Client: My target is a DUF2190 domain-containing protein, or possibly one domain of it, and my binder is an antibody Fv.

Target: MFTIASRAIGAVEPFCYLPGGEGLVPGAAAALTGGKLTAATATTRPTHILIGPARPDGLYPAMPVLPTTVFETKANATVADTLVGSAVTLNEAGDGVTATTASGVFRILATDGQDGGGTVRGCFI

Starting design: VH: EVQLVESGGGLVQPGGSLRLSCAASGFTFDDYYMHWVRQAPGKGLEWVAYILPFVGDTSYADSVKGRFTISADTSKNTAYLQMNSLRAEDTAVYYCARSELRTQGTGEYWGQGTLVTVSS VL: DIQMTQSPSSLSASVGDRVTITCRASQSIYKKLAWYQQKPGKAPKLLIYSASKLQSGVPSRFSGSRSGTDFTLTISSLQPEDFATYYCQQNKFNTFTFGQGTKVEIK

Folding the sequences together gives this model.
Amino acid sequence: MFTIASRAIGAVEPFCYLPGGEGLVPGAAAALTGGKLTAATATTRPTHILIGPARPDGLYPAMPVLPTTVFETKANATVADTLVGSAVTLNEAGDGVTATTASGVFRILATDGQDGGGTVRGCFI
Amino acid sequence: EVQLVESGGGLVQPGGSLRLSCAASGFTFDDYYMHWVRQAPGKGLEWVAYILPFVGDTSYADSVKGRFTISADTSKNTAYLQMNSLRAEDTAVYYCARSELRTQGTGEYWGQGTLVTVSS
Amino acid sequence: DIQMTQSPSSLSASVGDRVTITCRASQSIYKKLAWYQQKPGKAPKLLIYSASKLQSGVPSRFSGSRSGTDFTLTISSLQPEDFATYYCQQNKFNTFTFGQGTKVEIK
């Protein structure tokens, strides 16, 4: 699940209601393509993070991804110190990250140092 | 060569304000954590705050939250510490330090320090 | 808050001695620990990061180790220039805590 750890705008976080496909998960990354949210794949540069489930009208509350927003999320593998500063891919669900750097979309800024996966902070590139 | 130069220290009365500067040279400012660490006379080191300038990520020690604000001007390669509502226990030498992302908060380079004295 | 308990607060040793300084974290910080040397009137100097990794330019007589929440700085053969105060620092995530320091005096 991607949550805000830090952002340059300090007041109320901006979000909007956007149409989306079925099965979009709260806290996961999504891309707005052709006016519709779709789930991010491992190498998708997301445009939004889903904040909650769809309303009865089918619109999802979604927060725009800004390059200065620092997110906190889970890694599914050890993020070694040597990977800090590098970008990693999203996990299969799009609600966390891997330790894979090929075509990475989320730049690691900090880790909790836990082996086998833990909490990381970063920003989308 | 990497250099960090603190300035802006001095004598101030309790409740007063002071702004410290840390001018950096010899590196690209954006990709490094910048820290303020203080040391009261005859005492140990106390971390105060950090900023990661390219995203504006900041954090503060509990002892200074709500009173101190760290900031950076990347066009001037300078970090700042705005200190408000100063107290006698804020009397210290204030160092700025640079940390690479890979070490995540360790100080590889330090300035010379600037003395802040809070006294009636 | 994560507290760092450093011991001893001071020690005296002779040139050539093996010196050991310990630091204990109040909770798990994994390997997120650094060691610094500070000489009077000077800024601190980083010696060790990630519990055991030697910073560039630091003599190999300095080493760090970890056992759970216990961390050790070792100087294998004390030199006259090693007179200083030593600090540990936890750097897990976004807050940082120093130990209270250990003053090493050379006889």

Which site are we looking at?

Consultant: A surface of strands and loops around the target's Leu109 to Gln114 and Thr119 to Arg121, flanked by Ser6, Val70 and a helical stretch containing Asp81. Binder residues carry H: or L: for the heavy or light chain, each numbered sequentially, and target residues have no prefix. All structures and binding changes here are computed, not measured. Each variant is compared with the best design so far, the reference.

Client: What happens with L:Phe93 to Leu and L:Asn94 to Ser? The phenylalanine lies against Ala110 to Asp112 and Thr119 to Arg121, while the asparagine grazes Arg121.

Consultant: Predicted binding is improved, and this becomes the reference. Leucine keeps those contacts except Val120, and serine still grazes Arg121. H:Asp57 gains a salt bridge to Arg121, while H:Asp31 loses one to Arg107. A smaller hydrophobic residue may fit better, though this pair cannot show which edit matters.

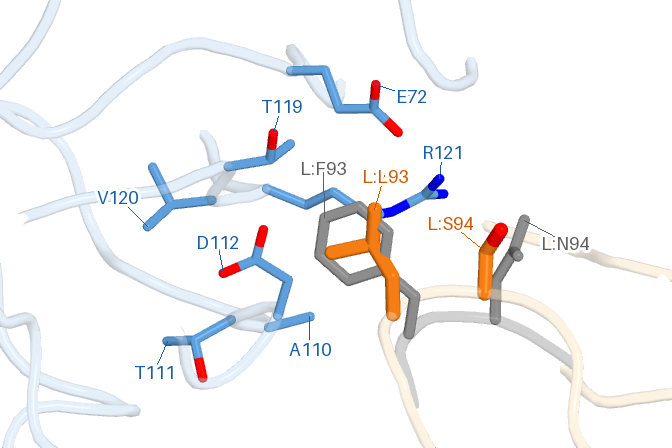
L:Phe93 to Leu and L:Asn94 to Ser near Ala110, Thr119 and Arg121, with old side chains gray, new ones orange and target residues blue. Dashes in these pictures mark polar contacts in a single prediction; the text counts only contacts that most of the models share.

Client: How about H:Val55 to Thr with H:Leu101 to Val? The first touches Thr68 and Val70, the second Leu109.

Consultant: That variant ranks lower. The threonine shifts to Leu109 and the new valine to Val84, while H:Leu52 loses Leu109. Trimming the hydrophobic cover around Leu109 may be the cost.

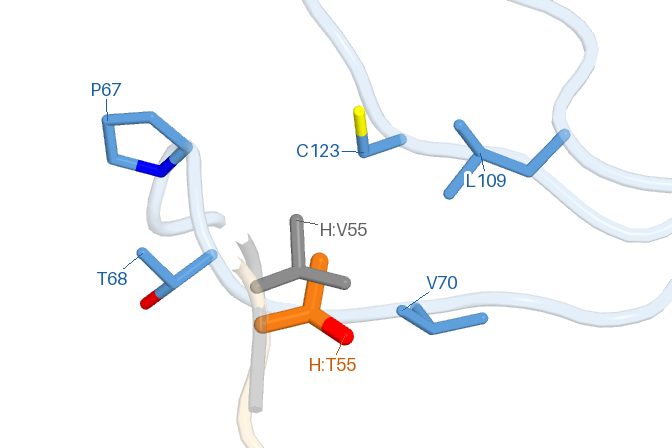
H:Val55 to Thr, with the target's Thr68, Val70 and Leu109.

Client: L:Tyr30 rests on Asp112, Gly113 and Gln114, hydrogen-bonding to Gln114, and L:Leu93 sits between Ala110 and Arg121. Suppose we take L:Tyr30 to His and L:Leu93 to Lys?

Consultant: You get a far poorer predicted binder. Histidine keeps only the packing on Gly113 and Gln114, lysine finds no stable partner, and the H:Asp57 salt bridge disappears. A positive charge beside Arg121 is a plausible culprit, though the histidine may contribute.

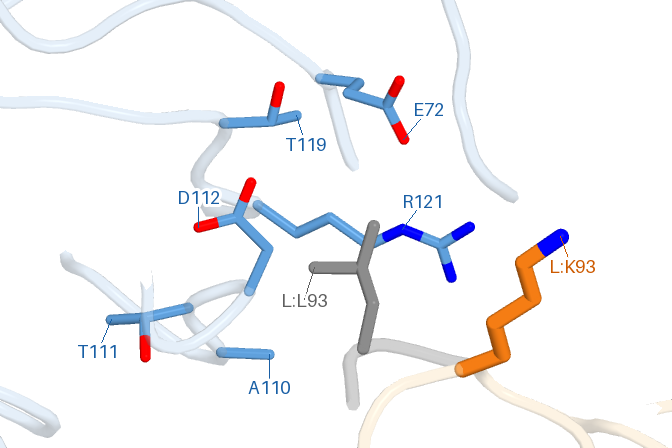
L:Leu93 to Lys, with the target's Ala110, Thr119 and Arg121.

Client: And H:Tyr50 to Phe? The tyrosine hydrogen-bonds to Arg121.

Consultant: Predicted binding is essentially unchanged, so the reference stays. Phenylalanine lacks the hydroxyl and only brushes Arg121, while L:Ser94 now packs against it. That hydrogen bond seems dispensable here.

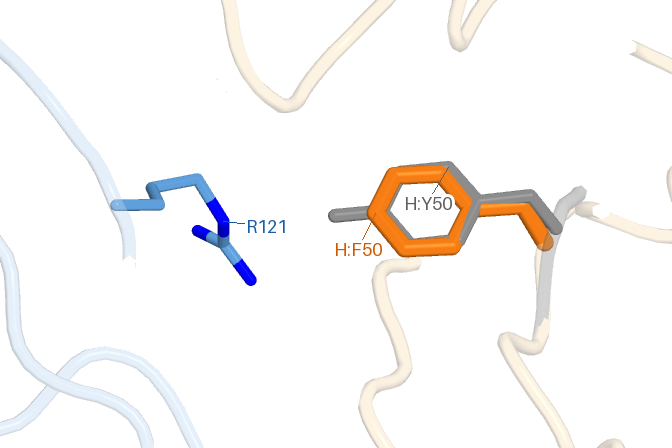
H:Tyr50 to Phe, beside the target's Arg121.

Client: Consider H:Arg102 to Glu, H:Gln104 to Ile, L:Lys92 to Arg and L:Ser94 to Tyr. In order, the old residues graze Asp81 and Val84, touch Ala110, touch Asp112 and graze Arg121.

Consultant: The combination scores far below the reference, and the model cannot place the antibody reliably, leaving no contacts to interpret. Glutamate near Asp81 could be repelled, or tyrosine could crowd Arg121, but both are conjecture.

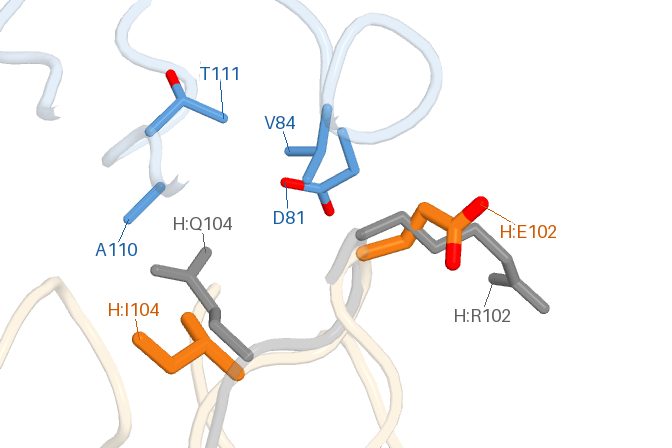
H:Arg102 to Glu and H:Gln104 to Ile, with the target's Asp81, Val84 and Ala110.

Client: What of H:Tyr50 to Gln, H:Leu52 to Ile, H:Asp57 to Gln and L:Leu93 to Gln? H:Leu52 touches Leu109, the others all contact Arg121, and H:Asp57 also hydrogen-bonds to Ser6.

Consultant: This is predicted to be severely damaging, again with no trustworthy binding arrangement. Removing Arg121's charged partner and its hydrophobic neighbor together may be too much, but no single edit can be blamed.

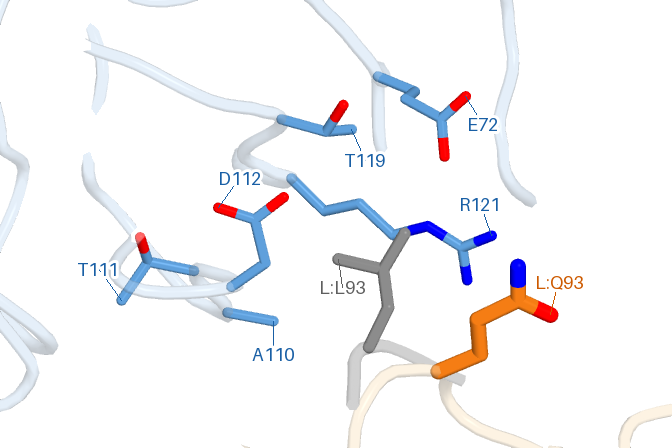
L:Leu93 to Gln, with the target's Ala110, Thr119 and Arg121.

Client: Take H:Tyr50 to Ser with H:Val55 to Tyr. That replaces a hydrogen-bond partner of Arg121 and the valine against Thr68 and Val70.

Consultant: The pair is predicted to be tolerated, without displacing the reference. Serine makes no lasting contact, the new tyrosine lies on Leu109 and Cys123, and L:Ser94 picks up a hydrogen bond to Arg121. Those gains may offset the losses.

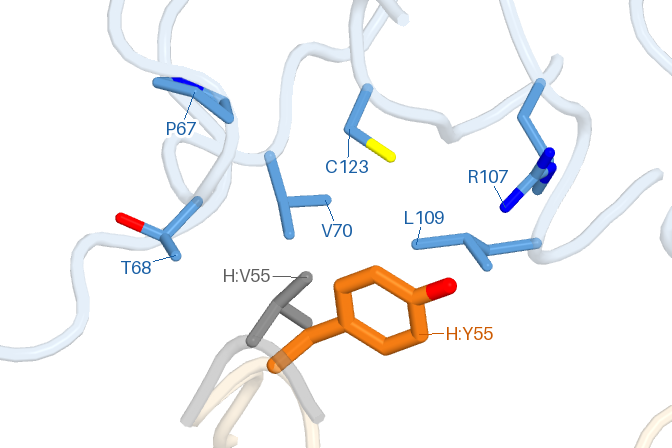
H:Val55 to Tyr, with the target's Val70, Leu109 and Cys123.

Client: L:Lys92 lies against Asp112. What does L:Lys92 to Glu do?

Consultant: It ranks far lower, and the predicted complex is too uncertain to read. The likely reason is repulsion between the new carboxylate and Asp112.

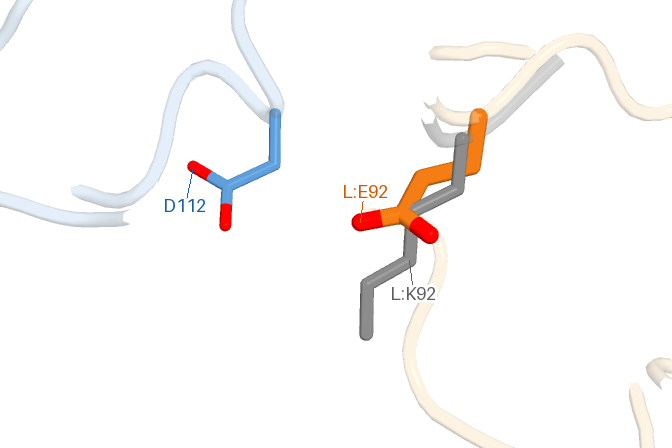
L:Lys92 to Glu, beside the target's Asp112.

Client: How do H:Tyr33 to Trp, H:Glu100 to Pro, H:Thr103 to Glu and L:Tyr30 to Thr fare? H:Tyr33 hydrogen-bonds to Leu109's backbone, L:Tyr30 covers Asp112 to Gln114, and the other two have no steady contact.

Consultant: Together they make a better predicted binder, our new reference. Tryptophan packs against Leu109 and Ala110, and threonine hydrogen-bonds to Asp112's backbone while still touching Gln114. Proline makes no contact, and glutamate sits near the like-charged Asp81. New hydrogen bonds also link H:Arg102 to Thr82's backbone, and L:Ser94 to Glu72 and Arg121. The broad ring and these bonds may outweigh the charge mismatch, but the credit belongs to the set.

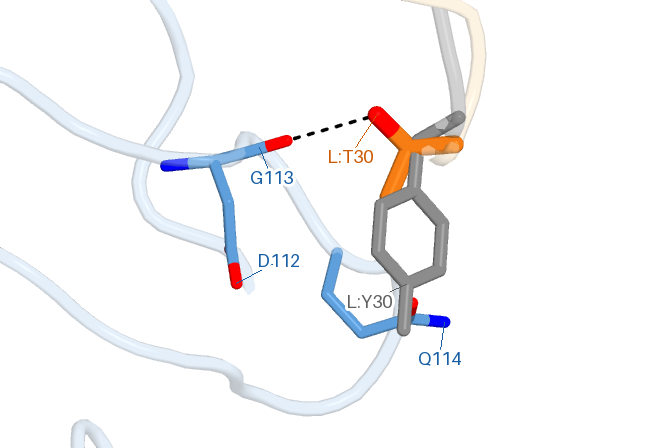
L:Tyr30 to Thr, with the target's Asp112, Gly113 and Gln114.

Client: And H:Asp57 to Glu with H:Arg102 to Asn? The aspartate bonds to Ser6 and Arg121 and touches Val70; the arginine bonds to Thr82's backbone and touches Val84.

Consultant: Predicted binding is sharply reduced. Glutamate keeps the salt bridge but loses the Ser6 hydrogen bond, asparagine retains only Val84, and L:Ser94 loses both its hydrogen bonds. Side-chain length may matter at either position, so preserving the salt bridge is apparently not enough.

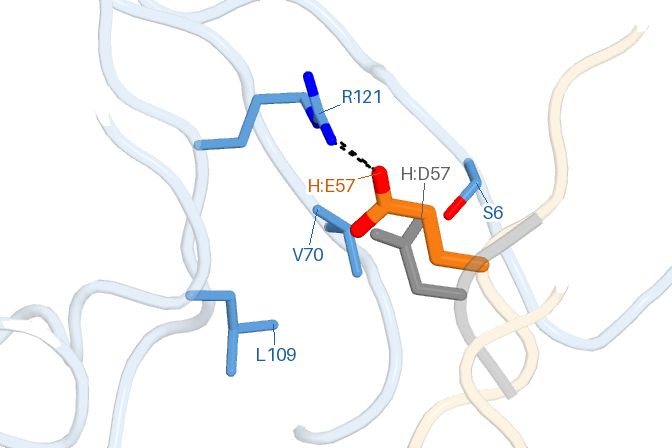
H:Asp57 to Glu, with the target's Ser6, Val70 and Arg121.

Client: H:Phe54 has no steady contact with the target. What about H:Phe54 to Ser?

Consultant: It scores above the reference and replaces it. Serine has no steady contact either, so the contacts don't explain the gain. An effect on the loop's shape is possible.

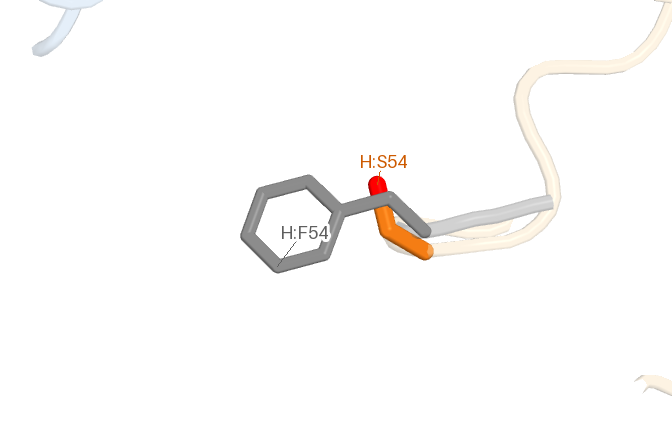
H:Phe54 to Ser, with no target residue near enough to draw.

Client: What about H:Tyr50 to Trp and H:Thr58 to Asp? Both old residues hydrogen-bond to Arg121, the threonine through its backbone.

Consultant: The variant is a poorer predicted binder. Tryptophan packs on Arg121 without the hydrogen bond, aspartate only skims Ser6 and Arg121, and L:Ser94 loses its packing there. Since smaller residues at H:50 are tolerated in earlier variants, crowding or the lost backbone bond may be responsible.

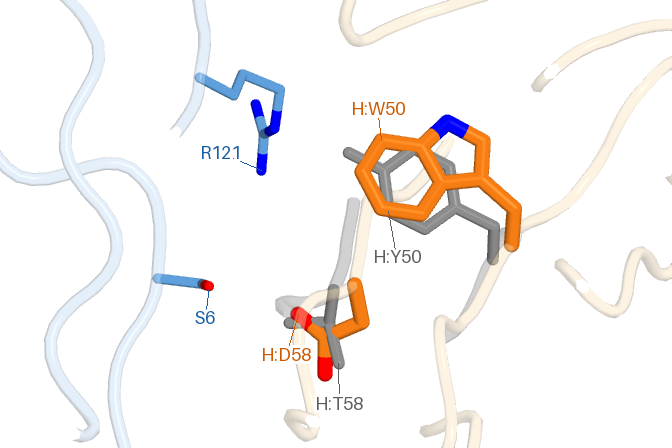
H:Thr58 to Asp and H:Tyr50 to Trp, with the target's Ser6 and Arg121.

Client: Suppose we take L:Leu93 back to Phe? The leucine now touches Ala110, Thr111, Thr119 and Arg121.

Consultant: That ranks far lower. Phenylalanine keeps those contacts and adds Asp112, but Arg121 loses its hydrogen bond with H:Tyr50 and its salt bridge with H:Asp57. The ring probably disturbs how Arg121 meets the heavy chain. This edit stands alone, so leucine is clearly favored in this background.

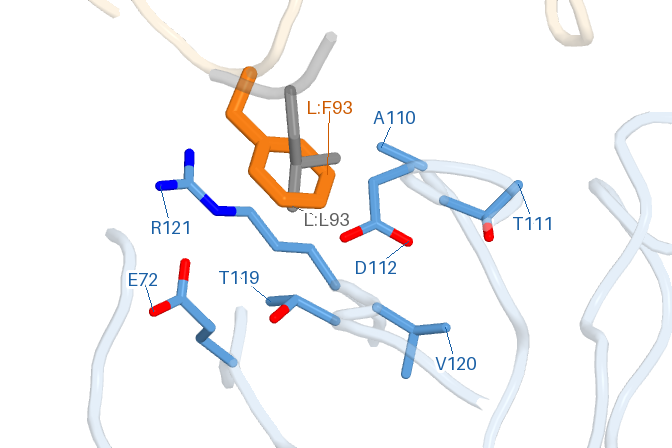
L:Leu93 to Phe, with the target's Ala110, Asp112, Thr119 and Arg121.

Client: And L:Lys92 to Leu, where the lysine still rests on Asp112?

Consultant: Predicted binding is about the same, and the reference stays. Leucine also packs on Asp112, though some contacts with Ala110 and Glu72 lapse elsewhere. Given the glutamate result, this position seems to need no positive charge, only to avoid a negative one.

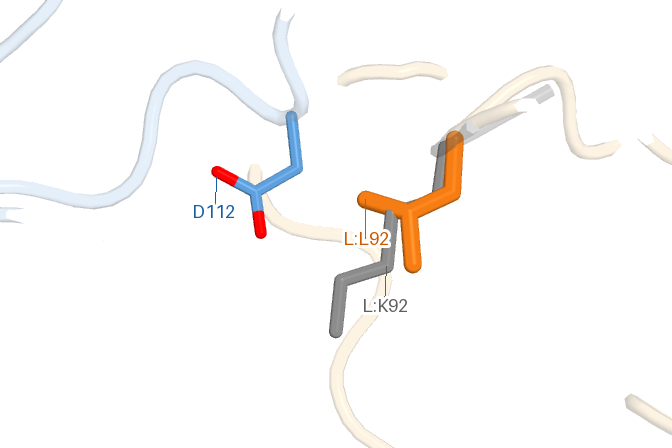
L:Lys92 to Leu, beside the target's Asp112.

Client: Which design comes out best overall?

Consultant: The current reference, carrying H:Trp33, H:Ser54, H:Pro100, H:Glu103, L:Thr30, L:Leu93 and L:Ser94. It ranks far higher than the start, with a confidently predicted interface.

Final design: VH: EVQLVESGGGLVQPGGSLRLSCAASGFTFDDYWMHWVRQAPGKGLEWVAYILPSVGDTSYADSVKGRFTISADTSKNTAYLQMNSLRAEDTAVYYCARSPLREQGTGEYWGQGTLVTVSS VL: DIQMTQSPSSLSASVGDRVTITCRASQSITKKLAWYQQKPGKAPKLLIYSASKLQSGVPSRFSGSRSGTDFTLTISSLQPEDFATYYCQQNKLSTFTFGQGTKVEIK

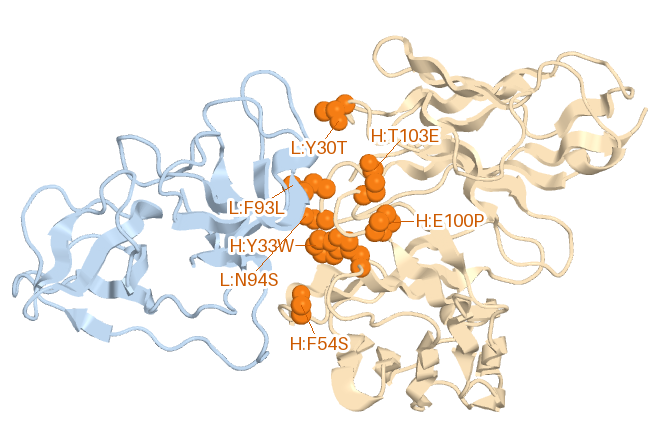
The whole final complex, with the target pale blue, the binder pale orange and side chains that differ from the start as orange spheres.

Client: So what does this target want from a binder?

Consultant: The predictions favor a close fit around Arg121, with leucine at L:93, a short acid at H:57 and a small hydrogen-bonding residue at L:94. They also favor hydrophobic cover on Leu109 and Ala110, as from H:Trp33 and H:Val55, and hydrogen bonds to the target's backbone from L:Thr30, L:Lys32 and H:Arg102, with L:Lys32 also pairing with Asp81. Apart from L:Leu93, these preferences rest on grouped edits or modelled contacts.

Away from the interface, serine is preferred to phenylalanine at H:54, while H:50 and L:92 allow some variety. Avoid an acid at L:92 and phenylalanine at L:93, and be wary of polar or charged residues at L:93 and of anything that unsettles Arg121's partners.